# Reading a minibinder's interface with a PTS IIA subunit

The surface this binder covers is built from helices, loops and a little strand, with leucines and alanines lying beside arginines and histidines. It belongs to PTS sugar transporter subunit IIA from Halieaceae. The 90-residue minibinder meets it mainly through helix 3, with further contacts from helices 1 and 2. All structures and binding outcomes here are computed, not measured.

Target sequence: MSLTSEAKLADLLVFSQLSVHSKKRVFESAAEAFCDVSGLSREAVYRGLLDREKLGSTALGDGVAIPHCRIDECNAPLGCLITLSNPIDFSSSDGQGVDIVLVLLVPSQAAKEHLDLLAGAATLLSNEQTRLAIREAVEPVDLTEIVVKSGLL

Starting binder sequence: HATPAERRRYERRAKKVIRRRIRITVRYLRRELGEERVKELSEEEIDEFADEVLDEIMAMMDAAGIEPTDNGVPLFQILLIDILVVNLIQ

Co-folded model of the target and the binder:
């Protein structure tokens, strides 16, 4: 099992208190952000996230989801951490609405590396103190610091 | 802290879930991406692939310190789908 430093995000976008009302709108917002900052195709990101979610929910429980997909244009793993002002249904097994979303984009050639990244993200967001800090963060930089301190960025 | 017997029981149930997911995922991906991108698997191939997938998931869960349980770990389900996609698309 390779959980070494190779399983890191190269960049992280953050949004606090995003006001949207559906999973698709979350994916649209993330896709727009990646397009604006990294030049990735908005349609490719949106379609990729939607298609992966159709295979099975990426909700982890406790209000957390880790939507993700592989993107041909992507050269390094990218993240977008979003807190939602209102919980959204992600078909979580615990029935809880999701208010913390970590969107992960990985290069299409990253066979096993994206699994390590997913495991790291799940470990981070399964920590109760981490979720509390994320929910209480006032400034975008606070969200970034949480992810940096964890070693995921 | 699962006993060896509890772990074997979990693995038997997990393999059944994995075999079913392989069949569903192969059918879905062949329809969406085309038959040339995803080949059909014989029952022997499915059984062998399910063993490999189970071993990989159990190793990842062991490394993360996550105990296998019947209540379903959402991470197991997420990893299963991603492993299948990586290995089934040509």
């Amino acid at each position: 099992m390779s959980l070494t430093s190779e399983a890191k995000l190269a960049d992280l976008l953050v949004f606090s208190q995003l006001s949207v009302h559906s999973k698709k709108r979350v994916f649209e917002s993330a896709a727009e952000a990646f397009c604006d900052v990294s030049g990735l195709s908005r349609e490719a990101v949106y379609r990729g996230l939607l298609d992966r979610e159709k295979l099975g929910s990426t909700a982890l429980g406790d209000g957390v989801a880790i939507p993700h997909c592989r993107i041909d244009e992507c050269n390094a793993p990218l993240g977008c951490l979003i807190t939602l002002s209102n919980p959204i249904d992600f078909s979580s097994s615990d029935g809880q609405g999701v208010d913390i979303v970590l969107v992960l984009l990985v290069p299409s050639q990253a066979a096993k590396e994206h699994l390590d990244l997913l495991a790291g993200a799940a470990t981070l967001l399964s920590n109760e103190q981490t979720r509390l800090a994320i929910r209480e963060a006032v400034e975008p930089v606070d969200l970034t610091e949480i992810v940096v301190k964890s070693g995921l960025l | 802290h699962a006993t060896p017997a509890e772990r074997r029981r979990y693995e038997r149930r997990a393999k059944k879930v994995i075999r079913r997911r392989i069949r569903i995922t192969v059918r879905y991906l062949r329809r969406e991406l085309g038959e040339e991108r995803v080949k059909e698997l014989s029952e022997e191939e499915i059984d062998e692939f399910a063993d490999e997938v189970l071993d990989e998931i159990m190793a990842m869960m062991d490394a993360a310190g996550i105990e296998p349980t019947d209540n379903g770990v959402p991470l197991f389900q997420i990893l299963l789908i991603d492993i299948l996609v990586v290995n089934l698309i040509q």

Every swap is made in the binder, on the best design so far.

## A59G and I81Y

Binder A59, in helix 2, has no steady target contact, while I81 in helix 3 rests against target R52, L55 and G56. The double variant is predicted to be a far worse binder than the start and is dropped. Y81 keeps target R52 and L55 but loses G56. The ring may fit poorly, or glycine may loosen helix 2; the two effects cannot be separated.

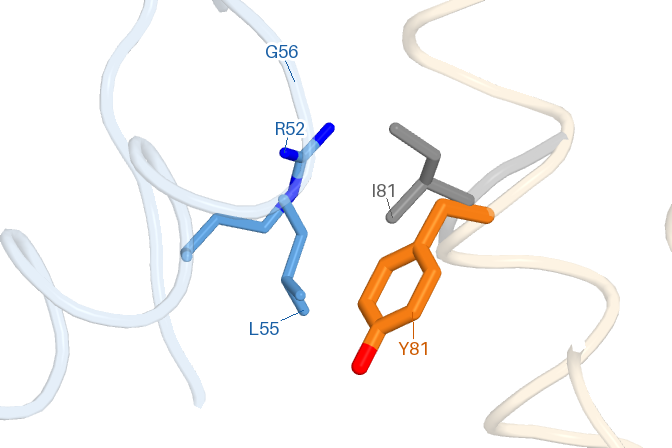
I81Y beside target R52, L55 and G56, with the old side chain gray, the new one orange and target residues blue. Dashes in these pictures mark polar contacts in a single prediction; a bond that most other predictions lack is treated as absent in the text.

## Y28E and A59K

Binder Y28, in helix 1, lies against target L55, and binder A59 has no steady partner. Following these swaps, predicted binding is essentially unaltered, so the start is retained. E28 only grazes target L55 and K59 finds no partner, which suggests that the tyrosine contact is dispensable.

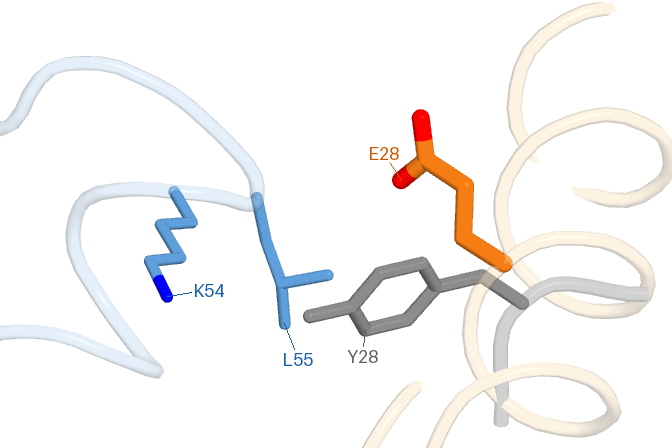
Y28E beside target K54 and L55.

## Y28V and L75G

Binder Y28 covers target L55, and L75 in helix 3 meets target A122. With both swapped, the complex is expected to form less readily, and neither is kept. V28 merely brushes target K54 and L55, as G75 does target L60 and A122. Glycine removes a nonpolar side chain and favors helices poorly, making it a plausible cause, though it is not tested alone.

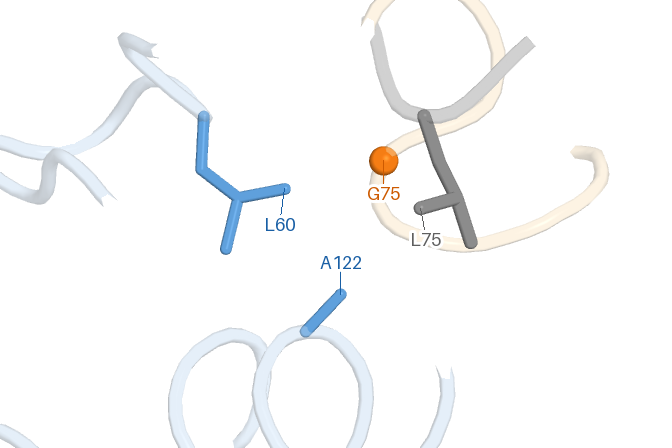
L75G beside target L60 and A122.

## L75W

Binder L75, against target A122, now becomes tryptophan. The prediction classes this swap as affinity-reducing, so leucine stays. W75 lies against target A119 and A122 and hydrogen-bonds to T123, while binder R21 gains a hydrogen bond to the backbone of target L55. These added contacts do not explain the loss, although the large ring may be awkward to accommodate.

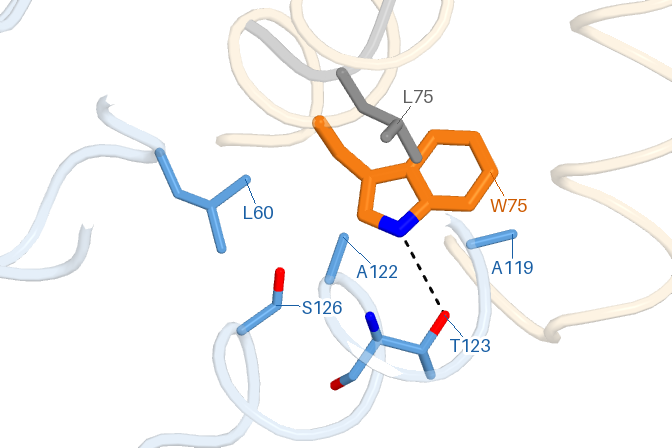
L75W beside target L60, A119, A122 and T123.

## A63G and A64H

Neither of these helix 2 alanines touches the target steadily. Together, the swaps strengthen predicted binding, and both are carried forward in the new best design so far. H64 hydrogen-bonds to target D116 and rests against D116 and A119, both of which binder M60 now also reaches. G63 makes no steady contact. Histidine plausibly extends the interface by offering the aspartate a hydrogen-bond donor, but the gain belongs to the pair.

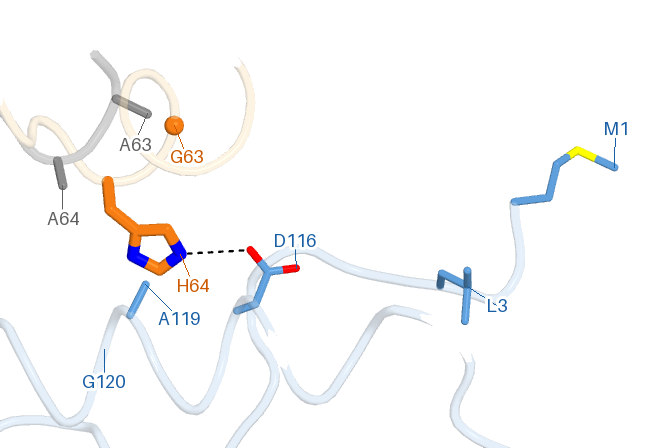
A64H and A63G near target M1, D116, A119 and G120.

## T25L

Binder T25, in helix 1, has no lasting contact with the target. The T25L variant is expected to bind on par with the best design so far and is not adopted. L25 just reaches target L55, probably burying too little nonpolar surface to matter.

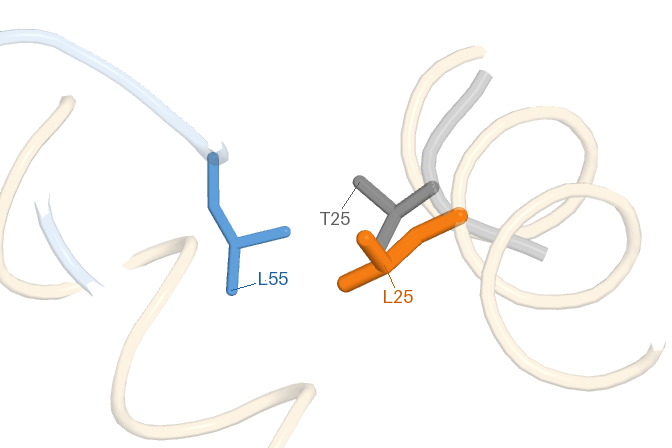
T25L beside target L55.

## L29W

Binder L29, also in helix 1, lightly touches target L55. The tryptophan variant is modelled as a worse binder than the best design so far and is set aside. W29 settles against target L55, but binder Y28 loses its hold there. The two rings may be competing for the same leucine.

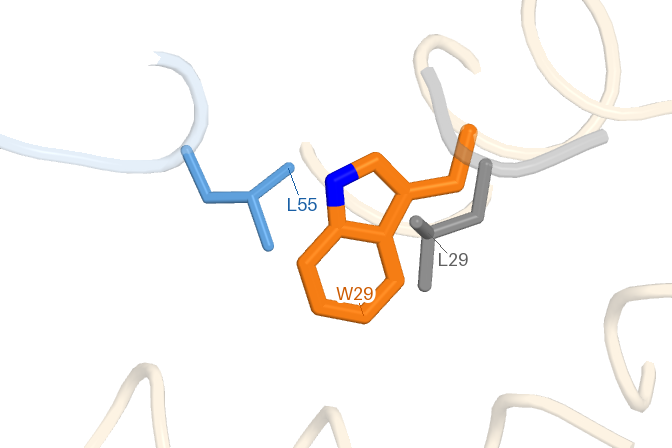
L29W beside target L55.

## P74E and L79F

In helix 3 of the best design so far, P74 meets target L60, and L79 lies against target L115 and L118. Following these swaps, computed binding is reduced, and both are discarded. E74 keeps target L60 and hydrogen-bonds to S93. F79 keeps both leucines and adds target A119, which binder M60 and L75 lose. The ring may crowd its neighbors, or losing proline may alter the local backbone.

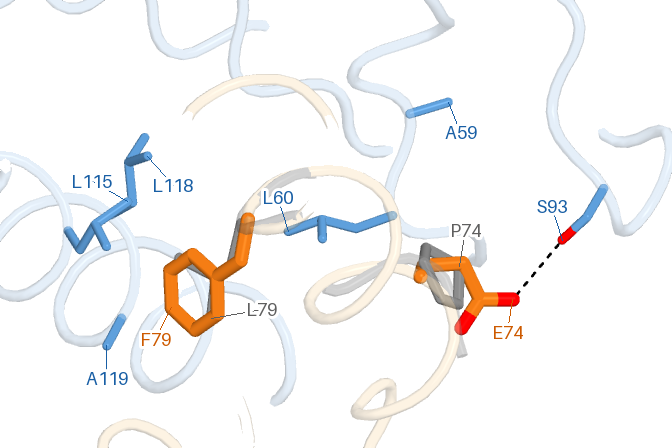
L79F and P74E with target L60, S93, L115, L118 and A119.

## I66Q and D82M

Binder I66, in a loop, grazes target A119 and T123. Binder D82, in helix 3, forms a salt bridge with target R52, hydrogen-bonds to H68 and sits against H68 and H114. With both swaps, the complex is predicted to form far less readily, and the design is dropped. No reliable bound arrangement emerges. Methionine cannot replace aspartate's charge pairing, a likely cause, although I66Q may contribute.

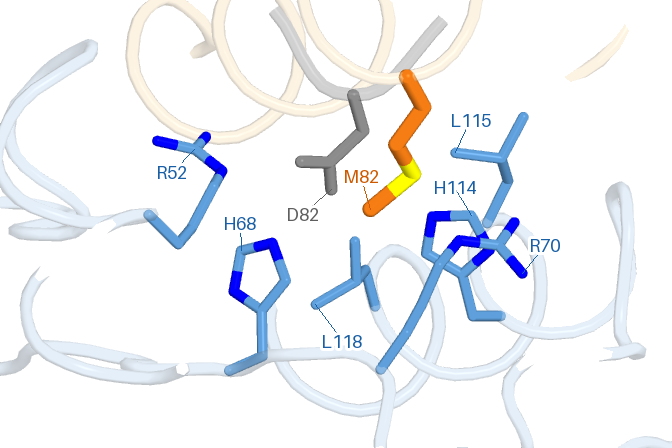
D82M, with the variant laid onto the earlier design's pose, near target R52, H68, R70 and H114.

## L79K

Binder L79, against target L115 and L118, becomes lysine. The swap is predicted to be strongly affinity-reducing and is not kept. The binder takes up a different position, in which K79 hydrogen-bonds to target S93. Burying a charge against leucines means giving up water without gaining a partner, which probably disfavors the original arrangement.

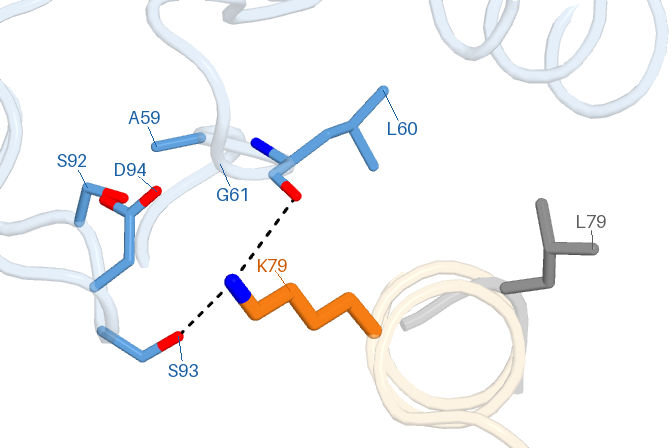
L79K, with the old binder laid onto the new pose, near target L60, S92, S93 and D94.

## L79M

The same binder leucine, touching target L115 and L118, now becomes methionine. This leaves modelled binding about unchanged, and L79 is retained. M79 contacts target L115 and A119, while binder M60 and L75 lose A119. A flexible nonpolar chain seems an adequate substitute. The same A119 contacts disappear with P74E and L79F, so their loss alone is unlikely to explain that earlier result.

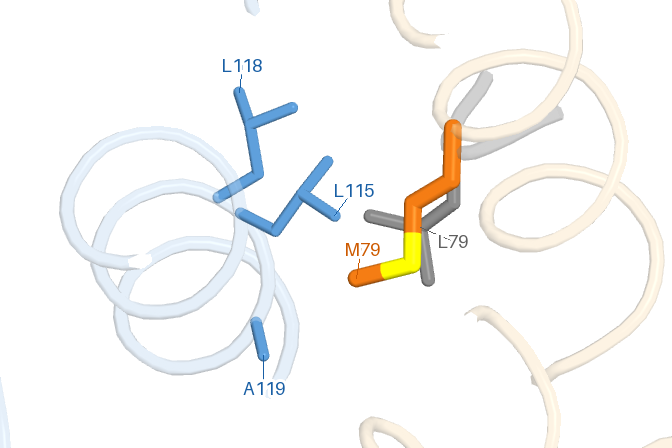
L79M beside target L115, L118 and A119.

## L75Q

Binder L75 rests on target A119 and A122 at this stage. The glutamine variant is expected to bind far more weakly than the best design so far and is discarded. The binder sits differently, with Q75 against target L60 and hydrogen-bonded to the backbone of target S57. The alanine side chains offer an amide no partner. Together with the glycine and tryptophan designs, this suggests a site suited to a medium-sized nonpolar residue.

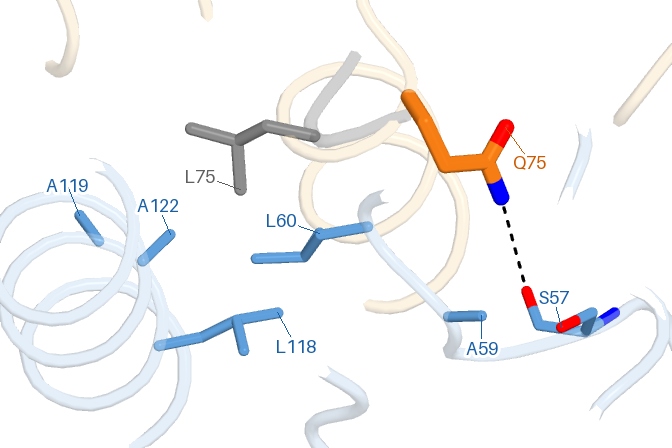
L75Q with target S57, L60, A119 and A122.

## M60L and I83V

Binder M60, in helix 2, spans target L115, D116 and A119, and I83 in helix 3 touches target L115. This variant is predicted to be about as good a binder as the best design so far, which stays in place. Both new side chains keep their predecessors' partners, so these conservative swaps seem to preserve the nonpolar cover over target L115.

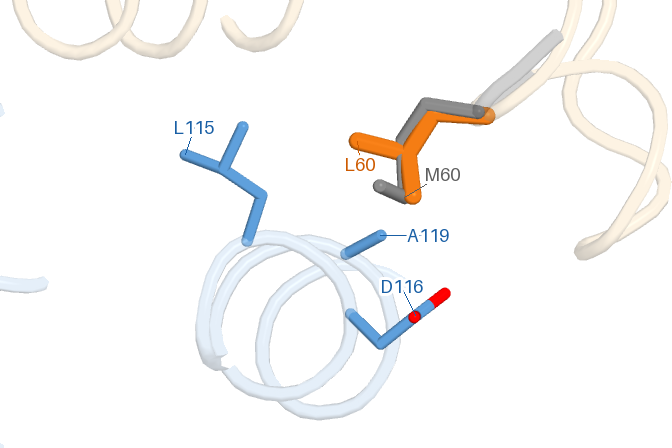
M60L beside target L115, D116 and A119.

## E56Q

Binder E56, in helix 2, forms a salt bridge with target K112. Following E56Q, predicted binding is much the same, and the swap is not carried forward. Q56 loses the bridge and only skims target L115. Water may compete well enough with this charge pair that it contributes little overall.

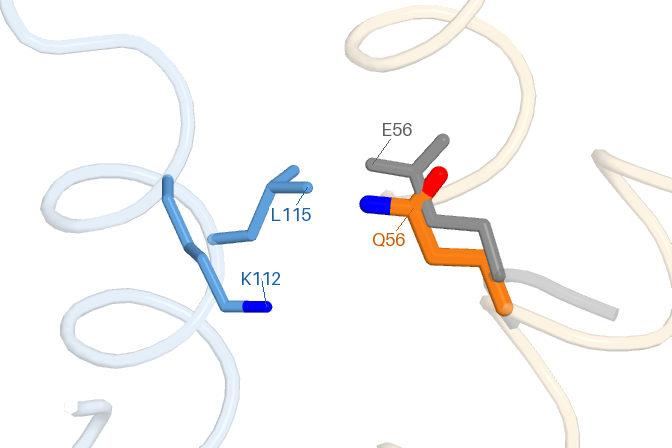
E56Q beside target K112 and L115.

## M60V

Binder M60, lying across target L115, D116 and A119, becomes valine. With this swap, the complex is predicted to form more readily, making this the best design so far. V60 keeps only target L115, so the contacts do not explain the gain. One possibility is that short, branched valine fits with less strain or loss of freedom than either methionine or leucine.

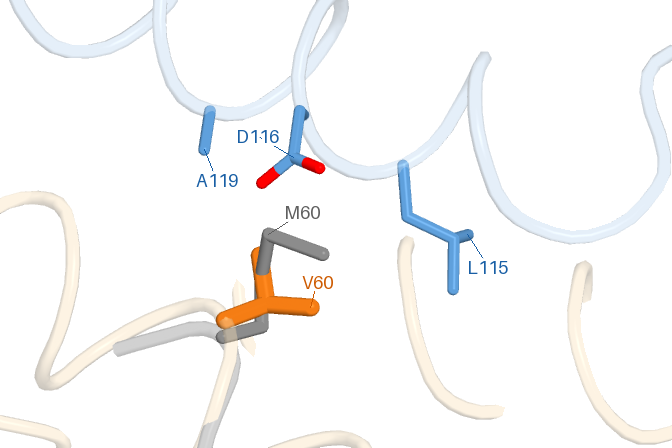
M60V beside target L115, D116 and A119.

## I46V

Binder I46, in helix 2, makes no steady target contact. Shortening it to valine is computed to be roughly affinity-neutral, and isoleucine stays. V46 also lacks a target partner, so the interface probably feels little of the change.

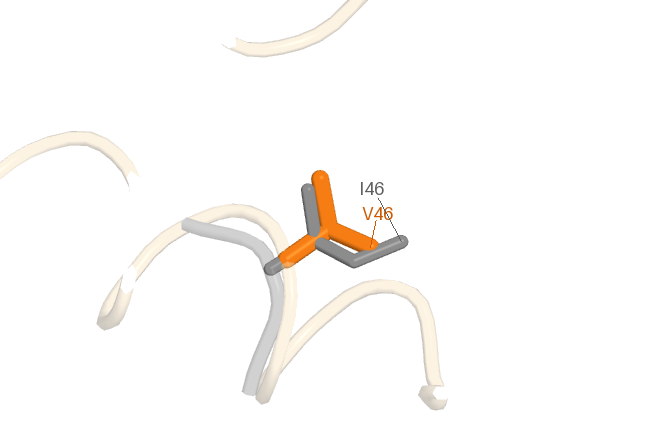
I46V, with no target residue close enough to be drawn.

## I78L and L79Q

Binder I78, in helix 3, nestles against target T58, L60 and I66 and makes a backbone hydrogen bond to target R52. Its neighbor L79 covers target L115 and L118. The swaps greatly weaken predicted binding and are dropped. The binder cannot be placed with confidence, so there are no new contacts to read. A polar residue at 79 is a plausible cause, echoing L79K, but the altered branching at 78 may also matter.

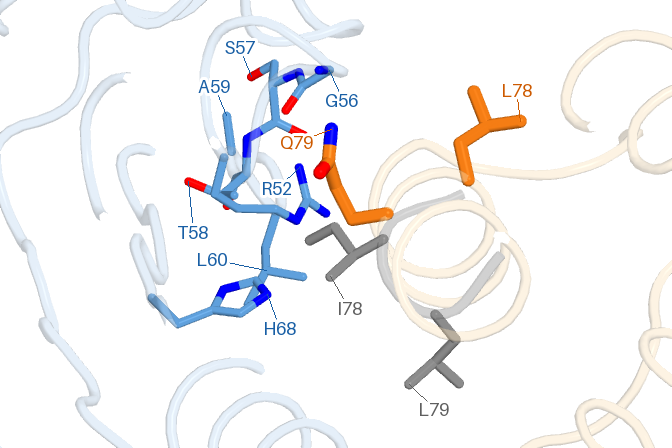
L79Q and I78L, with the variant laid onto the earlier design's pose, near target R52, T58, L60 and H68.

## The resulting design

The best design overall carries M60V, A63G and A64H. It is predicted to bind far better than the start, and its interface is modelled with confidence.

Final binder sequence: HATPAERRRYERRAKKVIRRRIRITVRYLRRELGEERVKELSEEEIDEFADEVLDEIMAVMDGHGIEPTDNGVPLFQILLIDILVVNLIQ

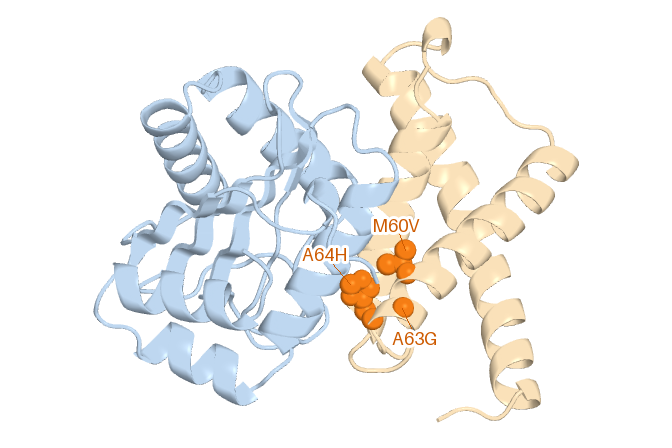
The whole final complex, with the target pale blue, the binder pale orange and side chains that differ from the start as orange spheres.

## What this target wants from a binder

The predictions favor a largely nonpolar face on helix 3. Binder P74 and I78 cover target L60, I81 meets target R52, L55 and G56, and I83 and V86 reach target L115 and A111, respectively. Leucine is the favored residue among those tried at binder 75, while 79 accepts leucine or methionine. Within this face, binder D82 pairs with target R52, H68 and H114 and appears worth preserving, though it is never swapped alone.

On helix 2, the predictions favor compact valine at 60, against target L115, and G63 together with H64, which reaches target M1, D116 and A119. The charge at binder 56 seems optional, and none of the helix 1 swaps around target L55 brings a predicted gain.

The predictions argue most clearly against lysine at binder 79 and glutamine at 75, where polar groups would face nonpolar target side chains. They also disfavor tryptophan at 29 or 75. With less certainty, because the swaps come in pairs, they disfavor glycine at 75, glutamine at 79 and aromatic rings at 79 or 81.